# Fitting a nanobody to an HD domain-containing protein

A tyrosine, with its broad ring and polar tip, stands out among the leucines, isoleucines and alanines of a mostly greasy helical surface. Next to that surface runs a short loop with both charged and uncharged residues. This is our site on the target, an HD domain-containing protein from Eubacteriales, and the binder is a 115-residue nanobody.

Target sequence: MDKLLDLTRDFDAAKAAFEAYLDEYDRADDKIHLKIVHTYGVVDASEDIARRMGLDEEDVQLAKVIGLLHDIGRFEQIRRFDSFEPGTM

Starting nanobody: EVQLVESGGGLVQAGESLRLSCAASGSTSDIIQFGWYRQPPGKQREGVAAILLFVLTNYAESVKGRFAISKANAKNTVYLQMNSLRPEDTAVYYCKVQTIYGEYWGQGTQVTVSS

Predicted complex (target, then binder):
Amino acid sequence: MDKLLDLTRDFDAAKAAFEAYLDEYDRADDKIHLKIVHTYGVVDASEDIARRMGLDEEDVQLAKVIGLLHDIGRFEQIRRFDSFEPGTM
Amino acid sequence: EVQLVESGGGLVQAGESLRLSCAASGSTSDIIQFGWYRQPPGKQREGVAAILLFVLTNYAESVKGRFAISKANAKNTVYLQMNSLRPEDTAVYYCKVQTIYGEYWGQGTQVTVSS
């Protein structure tokens, strides 16, 4: 019932929230697209490291969520930067 | 270690609003998520709202559109704005903080909504 609320221990729920968050952004923008690709690359690396460390499944989920969200502020930064550029109007 | 201070609970009438606050202190640089949980009388503790890295929010279906979790101006502090309160929102409300090393809970604050 409450699994979608605990975003740190449920990567699938955290991913769903992250993807909904991204709906506000233009995924076809090159910088946004690149950041998304990098984000999921970090998720995969974080999972691999956590499993090599022998962490249990809950901590593997946590490592993946940290990877998913480590650059979350960059999406708004990219959008805001484009908004302030006079030549991009 | 992280210490949590909750405040803002009380007795209100149905339809009114309350704002809960949770301030974290101590080793706060490792905080990943703030969450609000509640325990209604005679029931299991249940999730209400969460905010991950002060950016991503999620809500229990029963409170969507009525409750909002947000970052306060004060460092490592979140609010739970509770609007259109109903008697079934009566519970002890707990703040939870998740870090990469563990989780920490507040002592709870009582919210009572009379009809």
């Amino acid at each position: 019932m409450d699994k979608l609320l605990d975003l740190t221990r449920d990567f699938d729920a955290a991913k769903a929230a992250f993807e909904a968050y991204l709906d506000e952004y233009d995924r076809a923008d090159d910088k946004i697209h690149l950041k998304i690709v990098h984000t999921y690359g970090v998720v995969d690396a974080s999972e691999d490291i956590a499993r090599r460390m022998g962490l249990d499944e809950e901590d593997v989920q946590l490592a993946k969520v940290i990877g998913l969200l480590h650059d979350i502020g960059r999406f708004e930064q990219i959008r805001r930067f484009d908004s302030f550029e006079p030549g991009t109007m | 270690e992280v210490q949590l201070v909750e405040s803002g609970g009380g007795l209100v009438q149905a339809g009114e609003s309350l704002r809960l606050s949770c301030a974290a202190s101590g080793s706060t640089s490792d905080i990943i998520q703030f969450g609000w949980y509640r325990q209604p009388p005679g029931k299991q503790r249940e999730g209400v709202a969460a905010i991950l890295l002060f950016v991503l929010t999620n809500y229990a279906e029963s409170v969507k559109g009525r409750f909002a979790i947000s970052k306060a101006n004060a460092k490592n502090t979140v609010y739970l704005q509770m609007n259109s309160l109903r008697p079934e929102d009566t519970a002890v409300y707990y703040c939870k903080v998740q870090t990469i090393y563990g989780e920490y809970w507040g002592q709870g604050t009582q919210v009572t909504v009379s009809s």

All structures and outcomes here are computed, not measured, with each effect judged by comparing predicted interfaces. Numbering runs sequentially along each chain and follows no antibody scheme.

At the start, the nanobody's CDR2 loop faces the target's hydrophobic Leu7, Tyr21, Leu69 and Ile72. CDR1 and CDR3 meet the target loop around Thr8, and CDR3 also reaches Ile66. Each step makes one or more substitutions in the nanobody and is compared with the baseline, the best design so far.

1. N58L changes a CDR2 asparagine that hydrogen-bonds to the backbone of the target's Leu4 and rests against Leu5 and Leu7. Predicted binding is weaker. The model cannot place this variant reliably, so there are no new contacts to interpret. Leucine suits greasy neighbours in principle, but its branched end may be too bulky here.

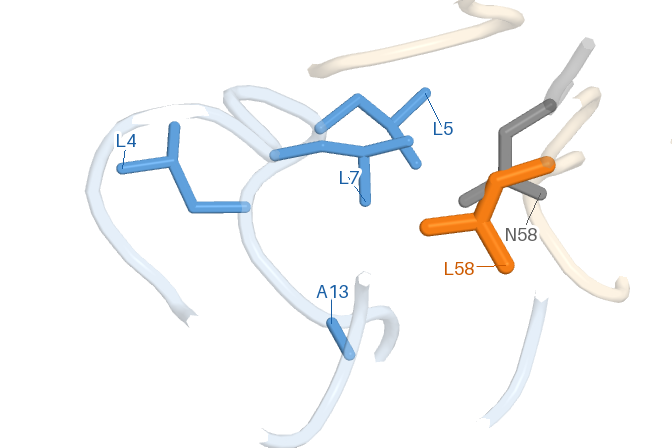
N58L beside the target's Leu4, Leu5 and Leu7, with the old side chain in gray, the new one in orange and target residues in blue. The close-ups each come from a single predicted structure, whose polar contacts are dashed; only those that persist from model to model count as bonds in the text.

2. L53M replaces a CDR2 leucine lying against the target's Leu69 and Ile72. Predicted binding is essentially unchanged, and the baseline stays. Methionine keeps the Leu69 contact, while the nanobody's Leu56 takes over at Ile72. One flexible hydrophobic side chain seems to serve about as well as the other.

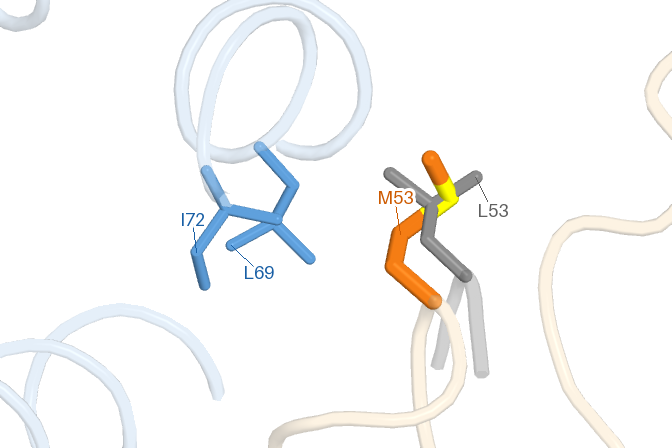
L53M with the target's Leu69 and Ile72.

3. L52N+L56F alters two CDR2 leucines: Leu52 sits against the target's Leu7 and Leu69, and Leu56 only grazes Leu7 and Ala17. The pair weakens predicted binding, and the docking becomes uncertain. A polar amide among leucines could be costly, as could a large ring at 56, but this step cannot separate the two.

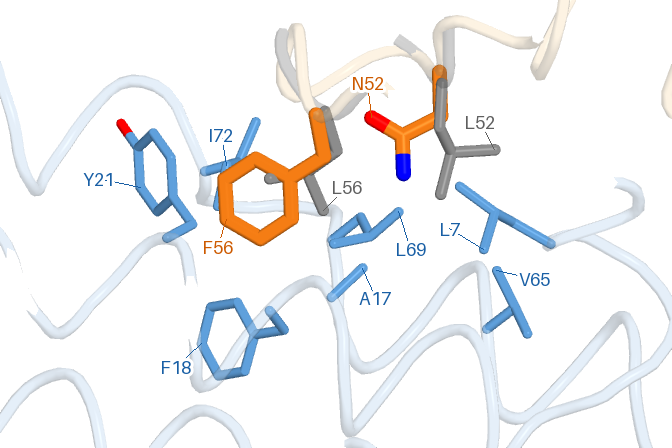
L52N+L56F among the target's Leu7, Ala17, Phe18, Tyr21 and Leu69.

4. I32L+Q98N changes Ile32 in CDR1 and Gln98 in CDR3, both in contact with the target's Thr8. Predicted binding is stronger, and this becomes the baseline. Leu32 stays on Thr8, while the shorter Asn98 just brushes Asp6 and Thr8. The nanobody's Gln33 trades its hydrogen bond to Asp6 for one to the backbone of Leu5, and Asn58 loses its bond to Leu4. The binder may be settling more comfortably against the loop, though this step alone credits neither substitution.

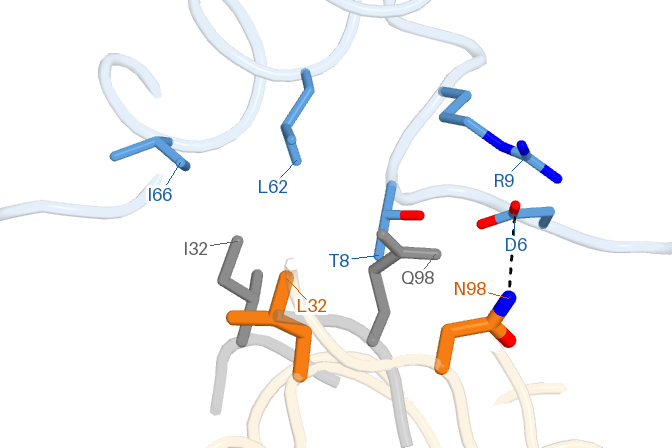
I32L+Q98N near the target's Asp6, Thr8, Arg9 and Ile66.

5. L52F puts an aromatic ring in place of the leucine that meets the target's Leu7 and Leu69. The model predicts weaker binding and finds no dependable arrangement for the complex. Phenylalanine is hydrophobic too, so the likely trouble is its size or flat shape.

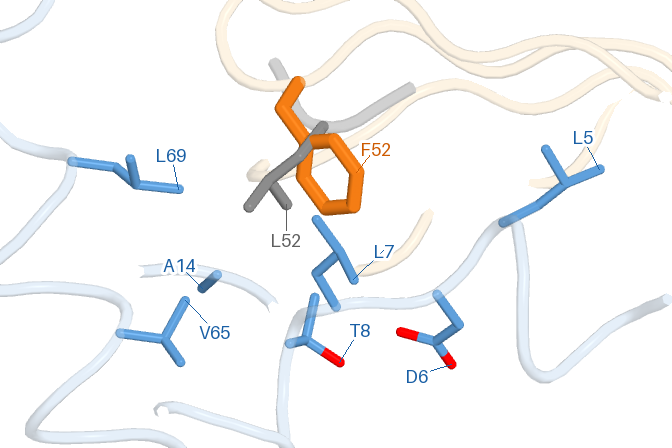
L52F with the target's Leu7, Ala14, Val65 and Leu69.

6. L32R swaps the CDR1 leucine on the target's Thr8 for a long, positively charged side chain. Predicted binding is far weaker, with no trustworthy placement of the nanobody. The hydrophobic Leu62 is nearby on the target, and arginine may be forced to bury its charge without a partner.

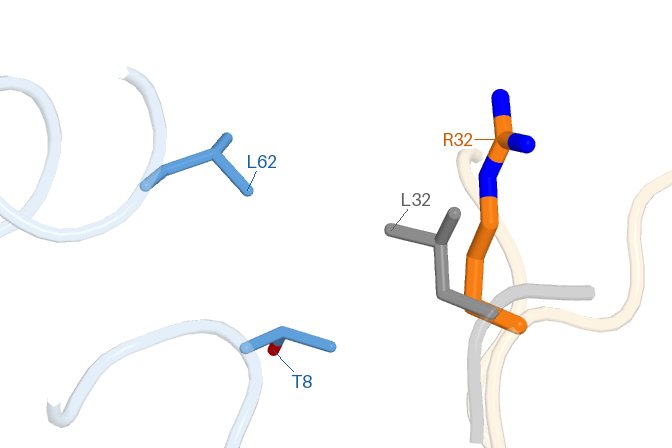
L32R beside the target's Thr8 and Leu62.

7. V55M lengthens a CDR2 residue that, in the current baseline, touches the target's Tyr21 and Ile72. This makes no real difference to predicted binding, so valine stays. Met55 meets Ala17 and Tyr21. Elsewhere in the nanobody, Leu52 gains Thr8 and Ala14 and Phe54 gains Tyr21, but Leu56 loses Phe18, Tyr21 and Leu69. The gains and losses appear to cancel.

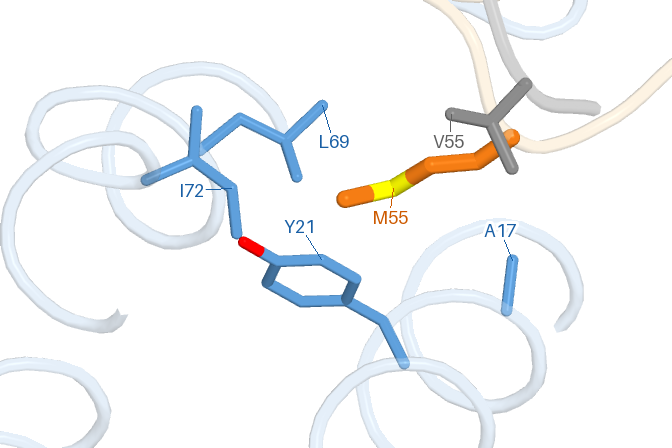
V55M with the target's Ala17, Tyr21, Leu69 and Ile72.

8. L56Y replaces a leucine that now nestles among the target's Ala17, Phe18, Tyr21 and Leu69. Predicted binding weakens. The nanobody shifts, leaving Tyr56 against Leu7, Ala16 and Ala17 and pulling its Val55 off Tyr21. New contacts from Leu52 to Ala14 and Ala17, and a restored bond from Asn58 to the Leu4 backbone, do not compensate. Tyrosine probably cannot fit where leucine sat.

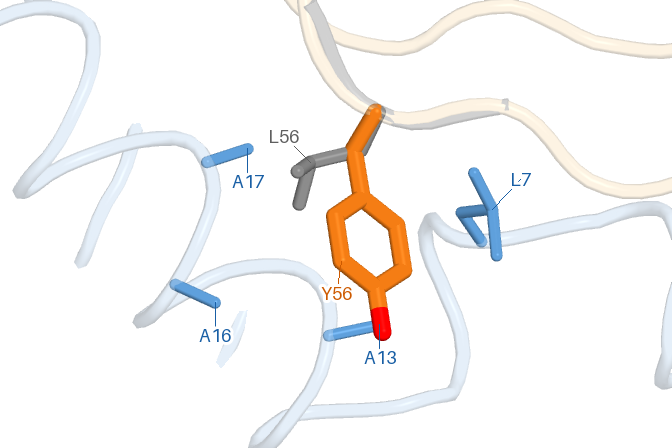
L56Y near the target's Leu7, Ala16 and Ala17.

9. L32F+L56F introduces rings at Leu32, on the target's Thr8, and at Leu56, among Ala17, Phe18, Tyr21 and Leu69. Together they give weaker predicted binding, and the model is unsure where the nanobody sits. Crowding at 56 would agree with step 8, but either ring could be responsible.

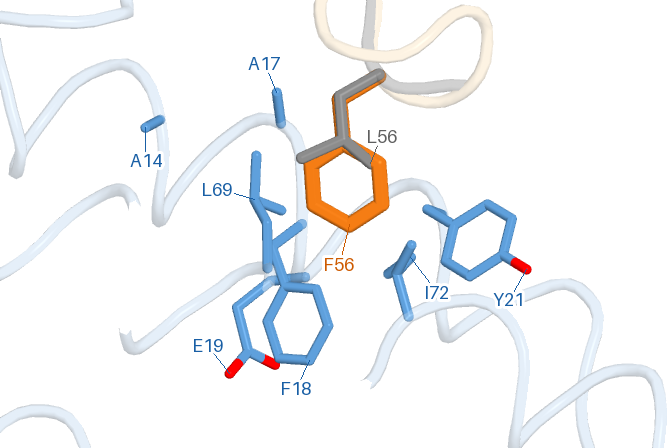
The L56F substitution with the target's Ala17, Phe18, Tyr21 and Leu69.

10. V55F enlarges the valine that leans on the target's Tyr21 and Ile72. Binding is predicted to be weaker. Phe55 touches Ala17 and Tyr21, just as methionine did without penalty, so the contacts alone do not explain the result. A rigid ring may adapt less easily than a flexible chain.

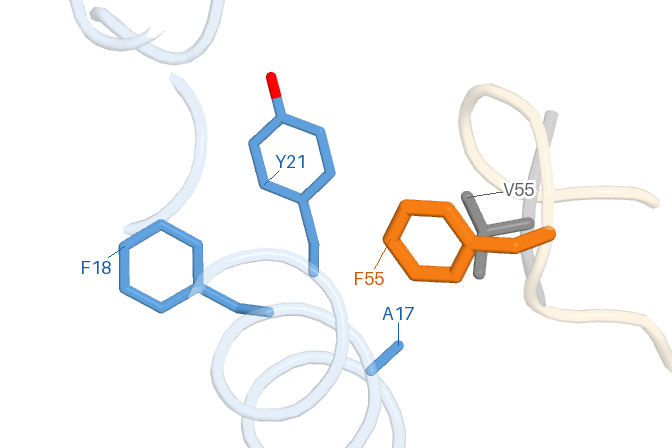
V55F beside the target's Ala17, Phe18 and Tyr21.

11. N58A trims an asparagine that, since step 4, touches only the target's Leu5. Predicted binding strengthens, and the baseline now carries Ala58. Its methyl group rests against Leu7. The amide had already lost its hydrogen bond to the target, so removing it plausibly spares a polar group an oily setting. Read alongside step 1, this suggests a position that favors something small as well as nonpolar.

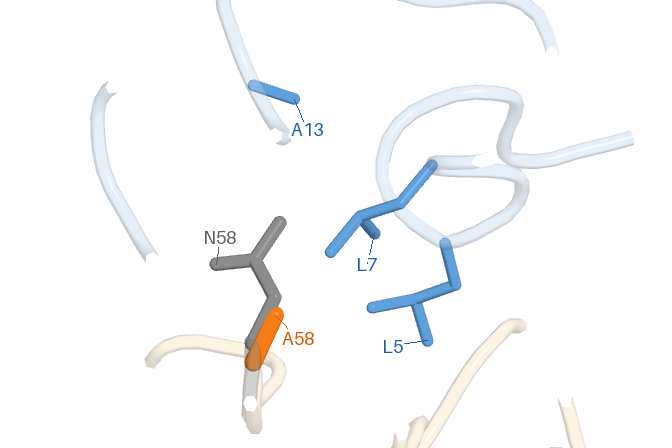
N58A with the target's Leu5, Leu7 and Ala13.

12. Y101H changes a CDR3 tyrosine that has only a glancing contact with the target's Arg9. Predicted binding holds about level, and the substitution is not kept. Histidine makes no consistent contact with the target, which suggests that this position lies at the fringe of the interface.

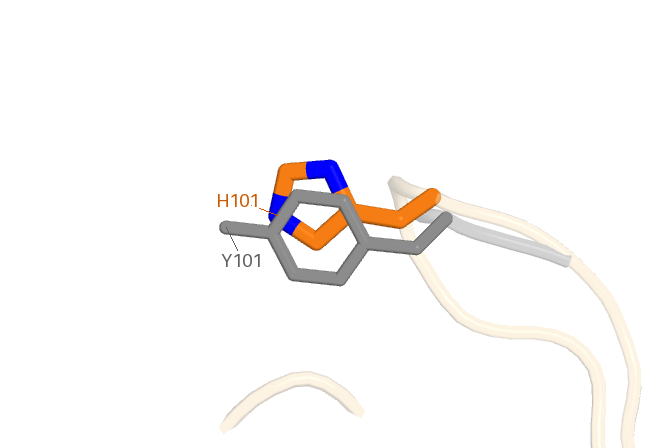
Y101H, with no target residue close enough to be drawn.

13. L52V shortens the leucine between the target's Leu7 and Leu69. The result is weaker predicted binding. Valine reaches both of the same residues, so no lost partner accounts for it. With phenylalanine also faring worse, the space may match leucine closely, with valine filling it less well.

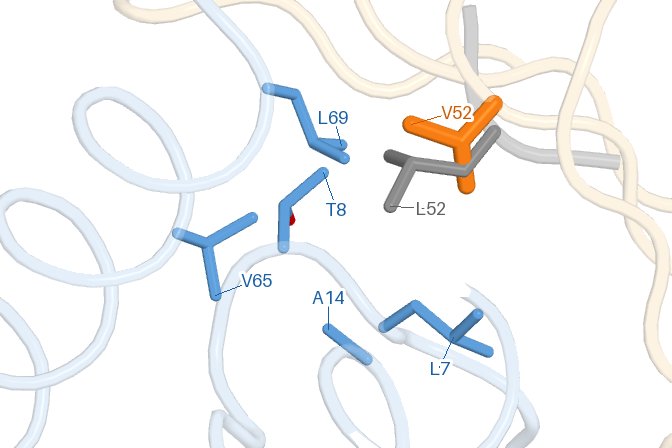
L52V among the target's Leu7, Ala14, Val65 and Leu69.

14. N98Q restores glutamine where Asn98 skims the target's Asp6 and Thr8. Predicted binding is weaker. Gln98 presses on Thr8 again, and the nanobody's Gln33 returns to Asp6, giving up its bond to the Leu5 backbone. This reversal isolates one half of step 4: with Leu32 present, asparagine is preferred, perhaps because it lets Gln33 reach the target's backbone.

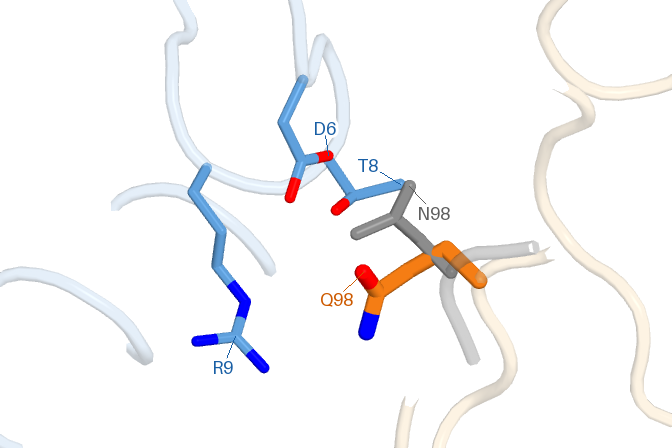
N98Q with the target's Asp6, Thr8 and Arg9.

15. N98E places a negative charge at that same lightly touching position by the target's Asp6 and Thr8. Predicted binding drops below the baseline. Glu98 contacts Thr8 and forms a salt bridge with Arg9, but it also lies close to the negative Asp6. Repulsion may offset the bridge, although neutral glutamine lost ground too, so length could be enough to explain it.

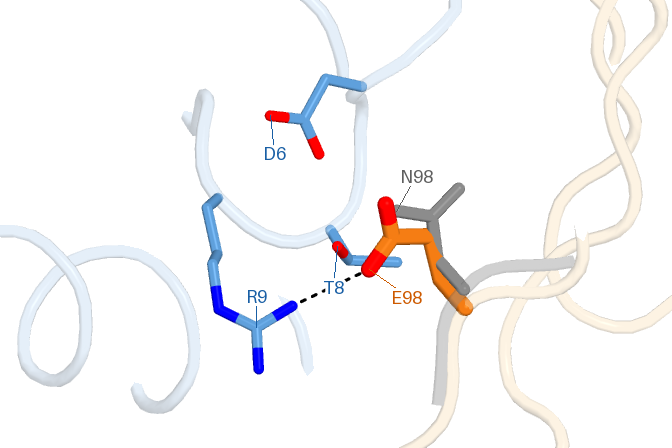
N98E beside the target's Asp6, Thr8 and Arg9.

16. N98Y exchanges the asparagine, with its faint hold on the target's Asp6 and Thr8, for a large aromatic residue. Here the prediction is for weaker binding, even though Tyr98 lies firmly against both. Each larger replacement at 98 has made closer contact with Thr8 and fared worse, which suggests that the loop needs room.

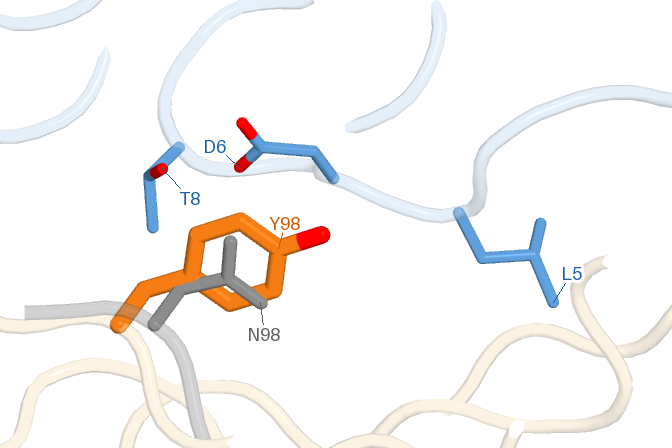
N98Y near the target's Leu5, Asp6 and Thr8.

17. L53G removes the side chain of a leucine that now touches only the target's Leu69. Predicted binding is stronger, making this the baseline. Gly53 hardly reaches Leu69 and Ile72, and the nanobody's Leu56 loses Leu69. However, its Leu52 gains Ala14 and Val65, and its Leu32 gains Ile66. Leucine and methionine at 53 may both have held the binder slightly away, or glycine's flexible backbone may let CDR2 settle in further.

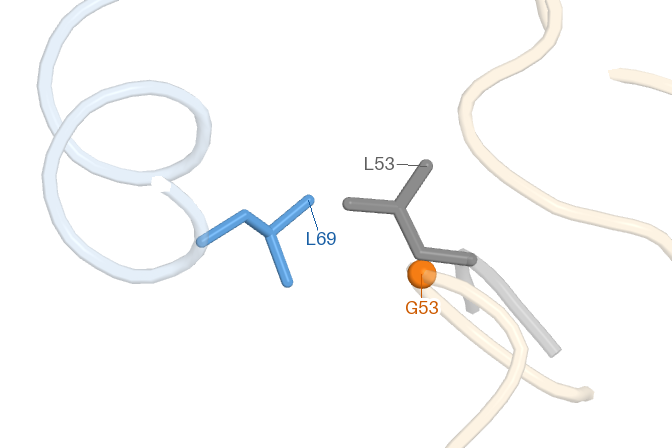
L53G with the target's Leu69.

The best design overall carries I32L+L53G+N58A+Q98N. Its predicted binding is far stronger than that of the starting nanobody, and the model is confident about its interface.

Final nanobody: EVQLVESGGGLVQAGESLRLSCAASGSTSDILQFGWYRQPPGKQREGVAAILGFVLTAYAESVKGRFAISKANAKNTVYLQMNSLRPEDTAVYYCKVNTIYGEYWGQGTQVTVSS

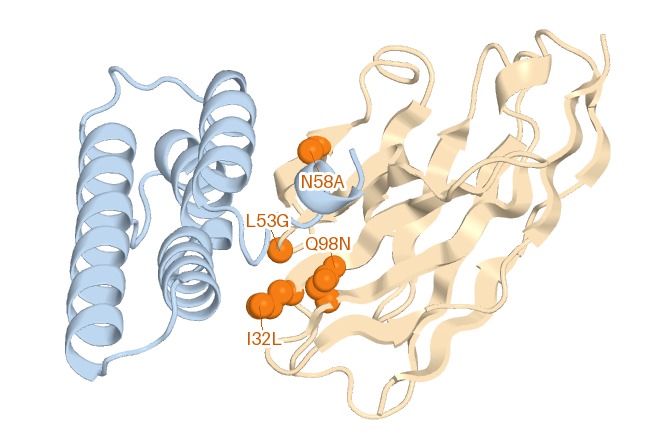
The whole final complex, with the target in pale blue, the nanobody in pale orange and the side chains that differ from the start as orange spheres.

What does this target want from a binder? The predictions favor medium-sized aliphatic side chains from CDR2 on its helices. Leucine at 52 covers the target's Leu7, Ala14, Val65 and Leu69, and leucine at 56 covers Ala17, Phe18, Tyr21 and Ile72. Valine at 55 adds to the hold on Tyr21 and Ile72, with methionine about equally acceptable. Around these, small residues are favored: glycine at 53, and alanine at 58 against Leu7.

At the target's loop, the favored binder has leucine at 32 spanning Thr8 and Ile66, a short asparagine at 98, and Gln33 hydrogen-bonding to the backbone of Leu5 and Leu7. Gln33 itself was never varied, so its role is inferred from its contacts.

The predictions argue against aromatic rings at 52, 55 and 56, valine at 52, leucine at 58, larger residues at 98 and, most of all, arginine at 32. On this surface, they favor side chains that leave room for the main hydrophobic residues to settle.